Side-chain recognition in a minibinder for a group I intron endonuclease

The target is a group I intron endonuclease from Bacillales, or possibly one domain of it: MKTITRIEAVEHYGNDICKRHFKKNKTLTNKDIENPLIRTMLQHYESVERAGFGKGVYYILGDERPERIAWHEVKISAIINATKKRSRTYADDFYKTDTCTIYLATNIVTNESYVGSTTRALARRISEHKSHAYSENNANYKTHISQAIREYGFNAFTWKVIQHWDDEKTLRDAEDIWIINCKAFTKGYNSKFNHNKLKVIREKAL

The starting binder is a miniprotein of 76 residues: MTIYDLINDPELFREVVKELKEKAGDKIDFRRPTSEQKNIFSDFLKEKGYEFPGDEEKAQNTLFLAAIFYFPPEEL

Predicted starting complex, target first:
Amino acid sequence: MKTITRIEAVEHYGNDICKRHFKKNKTLTNKDIENPLIRTMLQHYESVERAGFGKGVYYILGDERPERIAWHEVKISAIINATKKRSRTYADDFYKTDTCTIYLATNIVTNESYVGSTTRALARRISEHKSHAYSENNANYKTHISQAIREYGFNAFTWKVIQHWDDEKTLRDAEDIWIINCKAFTKGYNSKFNHNKLKVIREKAL
Amino acid sequence: MTIYDLINDPELFREVVKELKEKAGDKIDFRRPTSEQKNIFSDFLKEKGYEFPGDEEKAQNTLFLAAIFYFPPEEL
Repeated sequence: MKTITRIEAVEHYGNDICKRHFKKNKTLTNKDIENPLIRTMLQHYESVERAGFGKGVYYILGDERPERIAWHEVKISAIINATKKRSRTYADDFYKTDTCTIYLATNIVTNESYVGSTTRALARRISEHKSHAYSENNANYKTHISQAIREYGFNAFTWKVIQHWDDEKTLRDAEDIWIINCKAFTKGYNSKFNHNKLKVIREKAL
Repeated sequence: MTIYDLINDPELFREVVKELKEKAGDKIDFRRPTSEQKNIFSDFLKEKGYEFPGDEEKAQNTLFLAAIFYFPPEEL
């Protein structure tokens, strides 16, 4: 399963009307504009699901068809279902803003991990990881996690909340410990961690 | 004996944490160290006679850091 941004969808699958409308309005909320775009994607993929909101809308693509099907062969129900309002993509815990979060991203192909933390909602942080991985001008484009997302696809990664904290300073110390315990630096996608408090704990433990 | 002596003895620390998990059951959650969770751990240690020198809030946070340091993710 893979995803494509709304910009990519318009660029690759949009007709001239769709491209002009999107350039002018920066949205596709008009069903007379968006439904033909979705129908074109359904000629290539077994399913399409619209996800996200506002400027962050993207499409989740099912399996690629061995051969493109004809326009009239696309089922109307598939177009309707692609844009039905849905529950959140992630568990409710991913949308909480009243706690700081440590999370684990796992590449299901390699079983290699990335550990990070955020003071914002985890769902928003995940969207940033995806955006950074596909934005060549972003400072984070060349990070190990961004390279892995490009190599294996965003959908190869599963995301899990592993701890909550109410204190941002302690969050960073906890993140460093989790990076080591999940082997995210030695065998995964973390490039750095803060050693200060972890080093003190390890030195005294010995 | 202080909580820092405890943290620096990995075998004893692990035994103490396992005892806490057994006694507290579902009441202790190392994955969500709220003030309530920190107090559960510190009250348990105070009952066992451990001293909390210095800033108690720092000590409480350090105890939870030590827990994730000494235990694999799957055991917490």

The site on the target combines a strand running from Ile162 to Trp165, the acidic loop residues Asp166 and Asp167, a helical face from Thr170 to Asn181, and a later helix bearing Leu198, Ile201, Arg202 and Ala205. The binder meets it mainly with the loop from Phe30 to Pro33, its third helix and its fourth helix. All structures and outcomes here are computational predictions, and the effects on binding have not been measured experimentally. Each candidate is made from the current lead, the best design up to that point, and compared with it.

The first candidate changes binder Phe69 to Tyr and is inferior by the score. Phe69, in the fourth helix, rests against target Ile177, Leu198, Ile201 and Arg202. With tyrosine the complex cannot be modeled reliably, so the new contacts are unknown. The added hydroxyl needs both room and a hydrogen-bonding partner, and this largely aliphatic patch may offer neither.

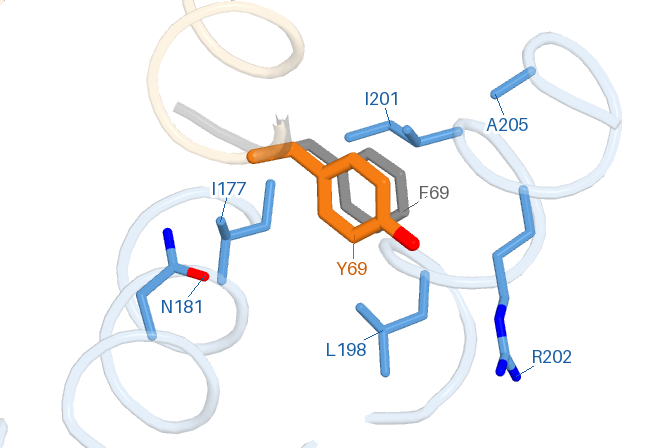
Phe69 to Tyr near target Ile177, Leu198, Ile201 and Arg202, with the old side chain in gray, the new one in orange and target residues in blue. The close-ups each come from a single predicted structure, whose polar contacts are dashed; the text counts only contacts that most of the models share.

Mutating Leu65 to Tyr is predicted to destabilize the complex greatly. One turn earlier on the same helix, the leucine touches target Trp165, Thr170, Asp173, Ala174 and Ile177, spanning the strand and the neighboring helix. The tyrosine variant has no dependable binding mode. A long, rigid ring probably cannot fit a space that suits a compact, branched side chain.

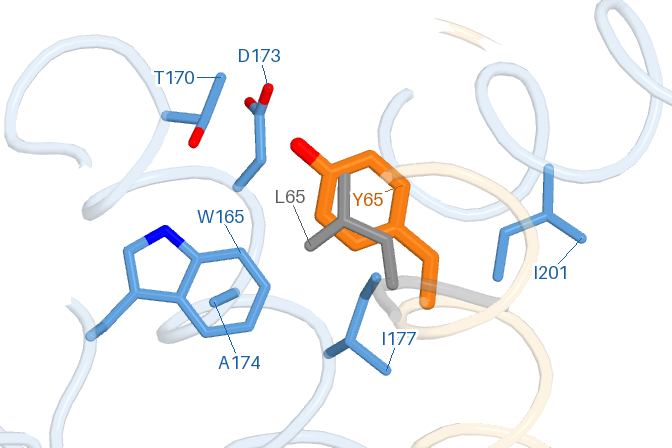
Leu65 to Tyr among target Trp165, Thr170, Asp173, Ala174 and Ile177.

Ala67 to Val, also in the fourth helix, is predicted to bind more tightly and becomes the current lead. Neither residue makes a lasting contact with the target, and the only change noted at the interface is that binder Arg31 stops packing against target Trp178. The contacts do not explain the gain. The larger side chain may improve packing within the binder, but that is conjecture.

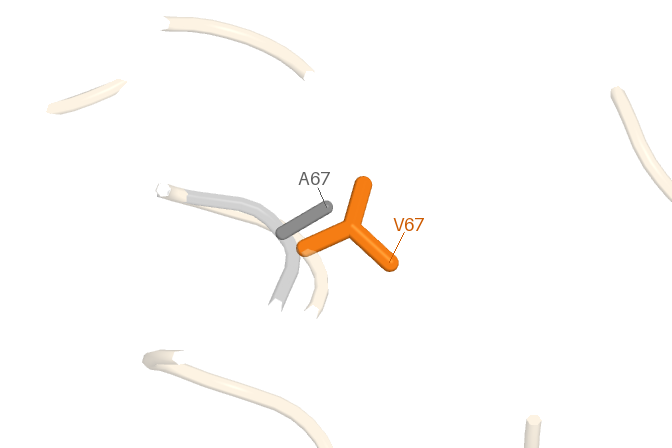
Ala67 to Val, with no target residue near enough to be drawn.

With Lys38 to Leu, the candidate is far inferior by the score. Lys38 extends from the binder's third helix to form a salt bridge with target Asp166. Leucine is shorter and uncharged, and the model no longer settles on a convincing arrangement. The likely cost is that the carboxylate loses its partner and faces a hydrocarbon instead.

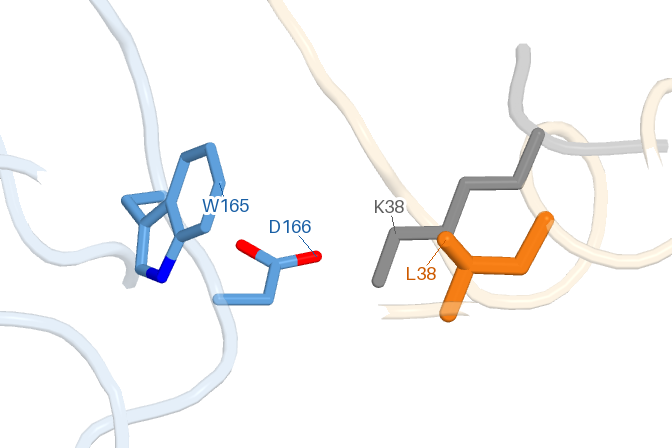
Lys38 to Leu beside target Trp165 and Asp166.

Arg31 to Leu, in the binder's loop, is predicted to weaken binding. The arginine side chain donates a hydrogen bond to the backbone of target Ile162, while its main chain pairs with that of His164. Leucine keeps the main-chain bond and packs against Gln163 and Trp178, but cannot bond to Ile162. Elsewhere, binder Asn61 and Leu65 lose contact with target Thr170, and Asn61 now touches Asp167. The new packing apparently fails to repay these losses.

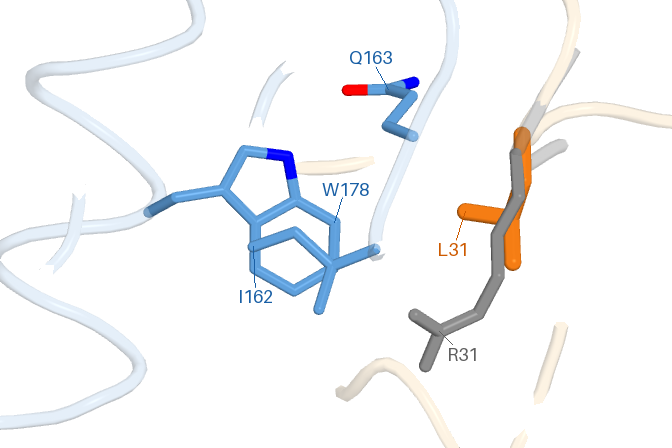
Arg31 to Leu near target Ile162, Gln163 and Trp178.

Shortening Ile68 to Val is predicted to make binding much weaker. From the fourth helix, Ile68 packs against target Ala174, Ile177 and Trp178, and its backbone forms a hydrogen bond with Asn181. Valine is only one carbon smaller, yet the variant cannot be placed on the target with confidence. This suggests that the full reach of isoleucine is needed to fill the nonpolar hollow.

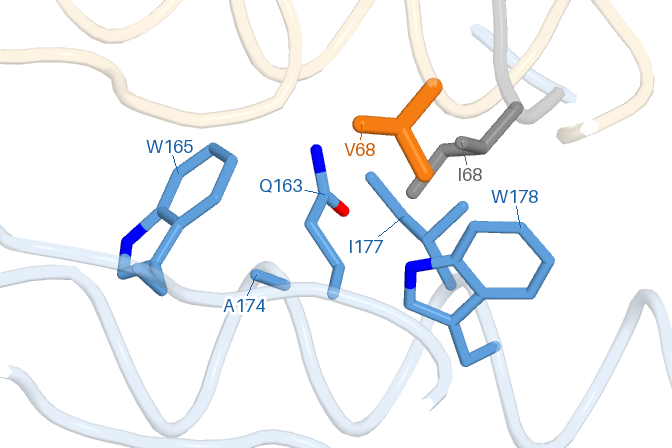
Ile68 to Val against target Ala174, Ile177 and Trp178.

The charge reversal Arg32 to Glu is predicted to be strongly destabilizing. This loop arginine forms a salt bridge with target Asp93 and both packs against and hydrogen-bonds to His164, although it also lies near the like-charged Lys96. Glutamate might in principle suit Lys96, but it would repel Asp93 and has less reach along His164. No trustworthy pose emerges, and the arginine's partners seem to matter more than its one unfavorable neighbor.

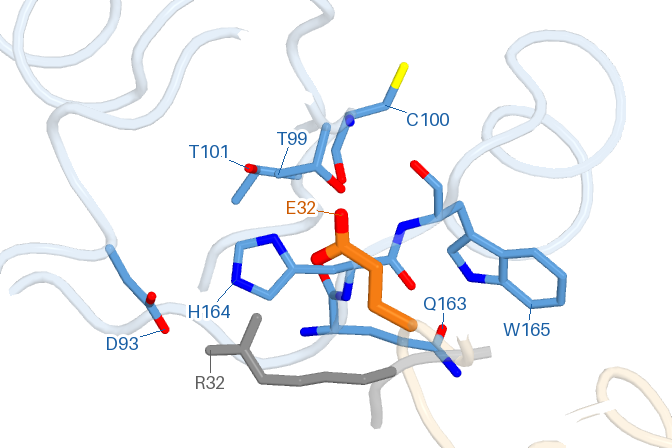
Arg32 to Glu, with the variant laid onto the earlier design's pose near target Asp93, Gln163 and His164.

Replacing Pro33 with Arg gives a candidate that is much inferior by the score. The proline lies in the same loop and packs against target Trp165. Although Asp166 and Asp167 offer negative charge nearby, the arginine variant has no well-defined placement. Its long, charged side chain may be too much to accommodate where the loop approaches the tryptophan.

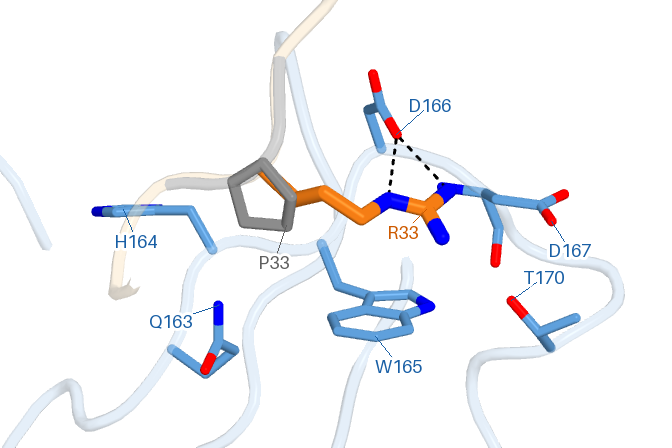
Pro33 to Arg near target His164, Trp165, Asp166 and Asp167.

Enlarging Ile68 to Phe is predicted to destabilize the complex severely. The packing of isoleucine against target Ala174, Ile177 and Trp178 gives way to an uncertain model. Phenylalanine is amply hydrophobic, so the difficulty is more plausibly its bulk and flat shape. Together with valine, it suggests a hollow that tolerates little departure in size in either direction.

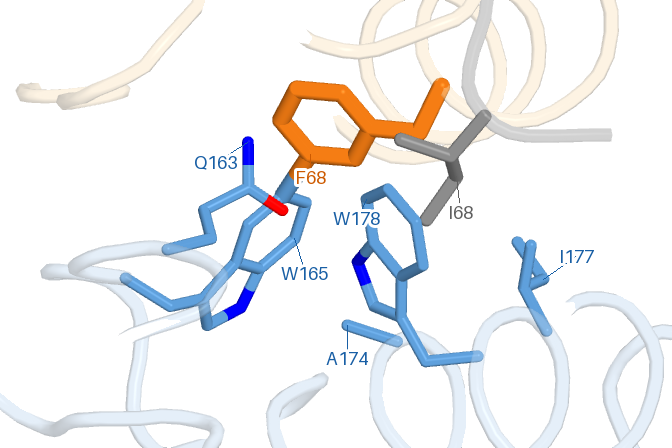
Ile68 to Phe near target Trp165, Ala174, Ile177 and Trp178.

The Asn61 to Tyr candidate is expected to bind far more weakly. Asn61, early in the fourth helix, lies against target Thr170 and forms a hydrogen bond with it. Tyrosine can also form hydrogen bonds, but its hydroxyl sits much farther from the backbone, and the prediction yields no credible complex. The ring probably overfills a spot suited to a short amide.

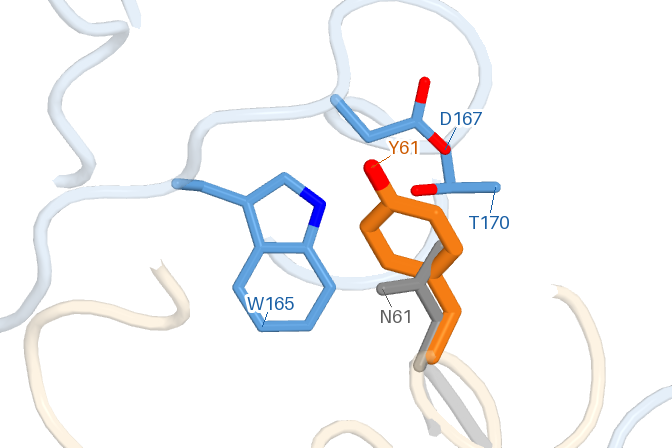
Asn61 to Tyr beside target Trp165, Asp167 and Thr170.

Ser35 to Arg leaves the score essentially unchanged, and the current lead is kept. At the start of the binder's third helix, serine only grazes target Asp166, and arginine does the same. No salt bridge develops. Opposite charges in the same neighborhood need not pair, particularly when a flexible side chain can remain in water.

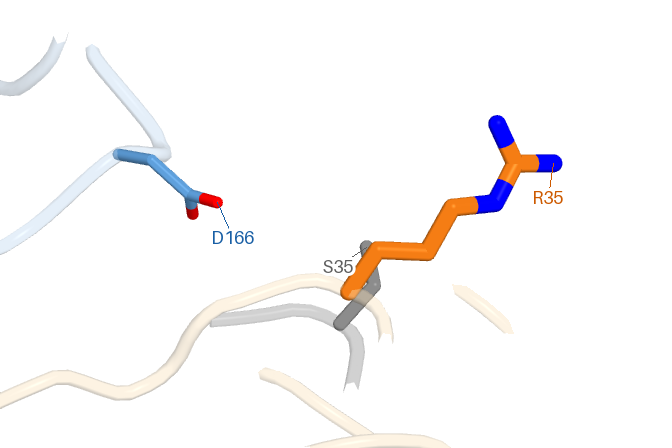
Ser35 to Arg near target Asp166.

Asn61 to Phe is markedly inferior by the score. Phenylalanine has no group to replace the asparagine's hydrogen bond to target Thr170, and its binding mode remains unresolved. Since the ring fares badly both with and without a hydroxyl, aromatic bulk or the loss of the short polar contact is the likelier cause.

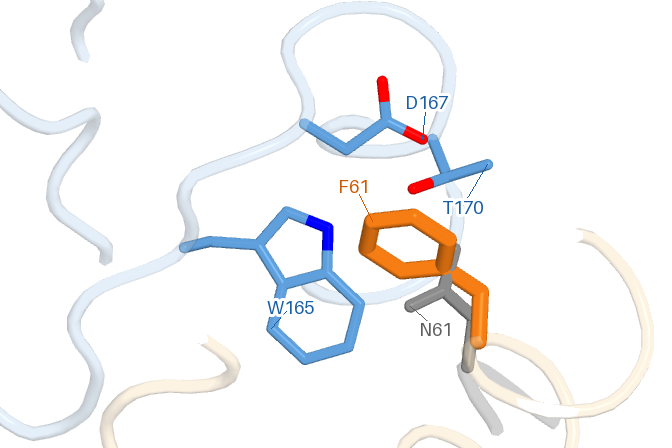
Asn61 to Phe beside target Trp165, Asp167 and Thr170.

Trimming Arg31 to Ser is predicted to destabilize the complex. Serine preserves the main-chain hydrogen bond with target His164 but loses the bond to the Ile162 backbone. Near the binder's C terminus, Pro73 also loses its contact with target Asn181, and Leu76 its contact with Trp178. Serine and leucine differ in polarity but both give up the Ile162 bond, which points to the value of a long hydrogen-bond donor here.

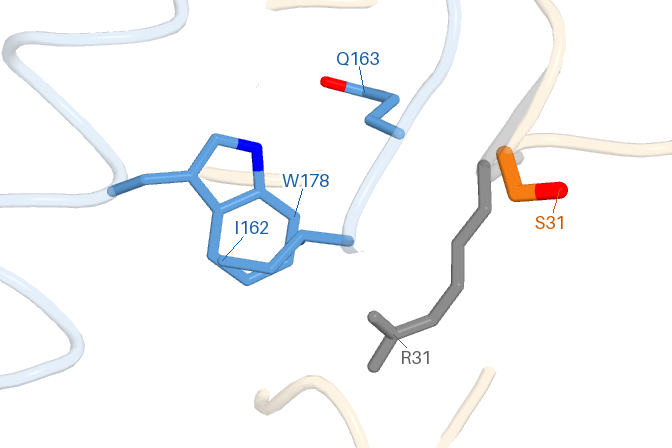
Arg31 to Ser near target Ile162, Gln163 and Trp178.

Lys38 to Met is predicted to bind much more weakly. Methionine approximates the length and flexibility of lysine but cannot form its salt bridge with target Asp166, and the modeled pose is unreliable. Because leucine behaves similarly, the positive charge appears to be the important feature, more than the shape of the chain.

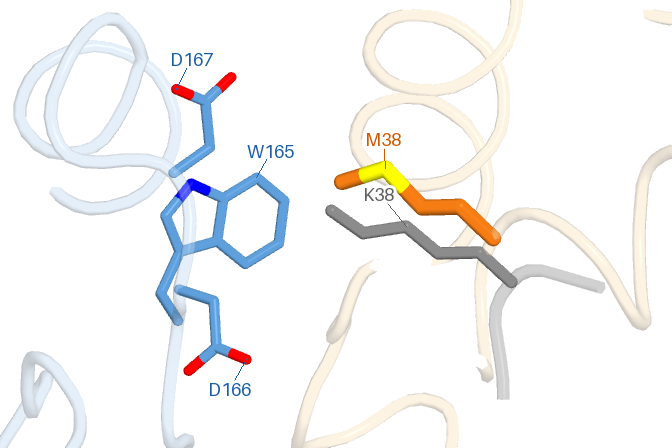
Lys38 to Met near target Trp165, Asp166 and Asp167.

Changing Arg32 to Met produces a design far inferior by the score. Methionine could in principle lie against target His164, but it offers neither the arginine's hydrogen bond to that residue nor its salt bridge with Asp93. Again no clear pose is found. As a neutral replacement also does badly, repulsion alone is unlikely to explain the glutamate result, and the guanidinium group itself seems to be needed.

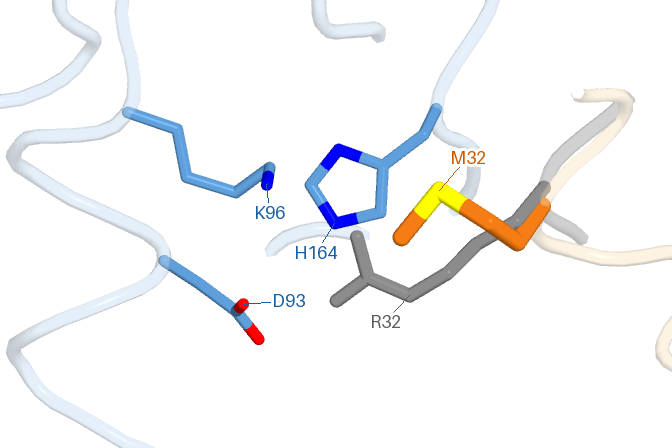
Arg32 to Met near target Asp93, Lys96 and His164.

Pro33 to Ala is predicted to stabilize the complex greatly, and this candidate, which retains Val67, becomes the current lead. Alanine still packs against target Trp165 and now forms main-chain hydrogen bonds with His164 and Asp166. Binder Ser35 gains hydrogen bonds to Asp166 through both backbone and side chain, and binder Asn61 gains packing against Trp165.

Proline lacks an amide hydrogen and restricts the backbone, so its removal plausibly lets the loop pair more fully with the edge of the target strand. Arginine also restores that hydrogen, yet is predicted to be far worse than proline. The benefit therefore seems to require a small side chain as well.

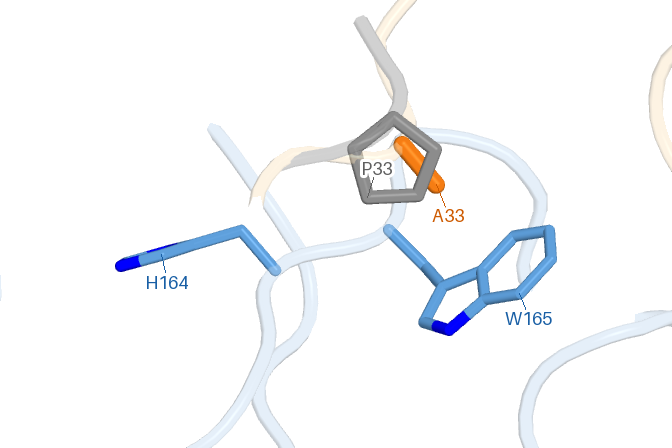
Pro33 to Ala beside target His164 and Trp165, with the old binder laid onto the new pose.

Phe71 to Leu makes no appreciable difference to predicted binding and is not carried forward. The residue lies in the loop after the binder's fourth helix, and either side chain merely brushes target Asn181. The aromatic ring appears to contribute little at this margin of the interface.

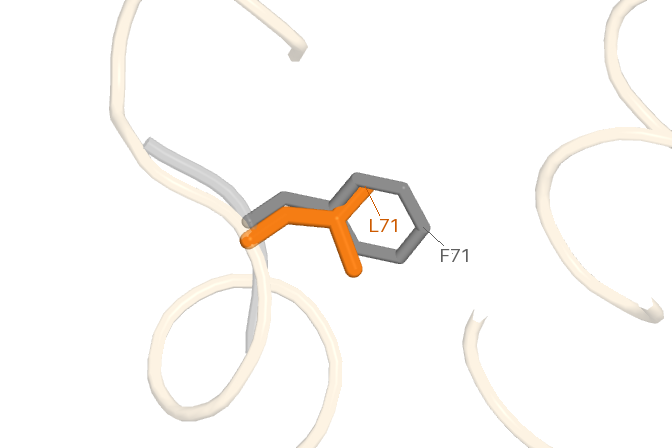
Phe71 to Leu, with no target residue close enough to be shown.

The best design combines Ala67 to Val with Pro33 to Ala. It is far superior to the starting binder by the score, and its interface is modeled with confidence. Its sequence is: MTIYDLINDPELFREVVKELKEKAGDKIDFRRATSEQKNIFSDFLKEKGYEFPGDEEKAQNTLFLAVIFYFPPEEL

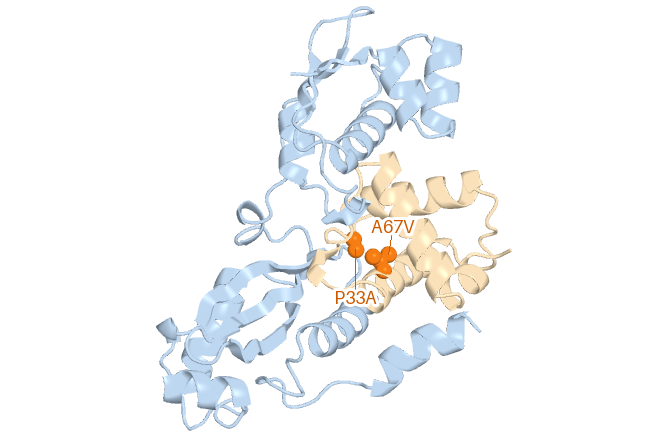
The final complex, with the target in pale blue, the binder in pale orange and the side chains that differ from the start as orange spheres.

The predictions favor a binder that pairs its backbone with the target's Ile162 to Asp166 segment. Binder position 33 is best served by a small residue with a free amide, as alanine outperforms both proline and arginine. Arg31 supplies a long donor for the Ile162 backbone, and Lys38 a positive charge for Asp166, which Ser35 also engages. Arg32 is favored as well, although the final model retains its His164 contacts without the Asp93 salt bridge. Neutral or acidic replacements of these basic residues are predicted to weaken binding wherever they are tried.

Along the fourth helix, the models favor close fit over added bulk: a short polar Asn61 at target Thr170, Leu65 between Trp165 and Ile177, Ile68 against Ala174 and Trp178, and Phe69 without a hydroxyl near Leu198. Aromatic rings at 61, 65 and 68 are to be avoided, as is shortening Ile68. Valine is preferred to alanine at 67 for reasons the contacts leave open, while the substitutions tried at 35 and 71 are neutral. Phe64 against target Trp165, and Tyr4, Ile7 and Asn8 against Ala205, also join the modeled interface, but their preferences remain untested.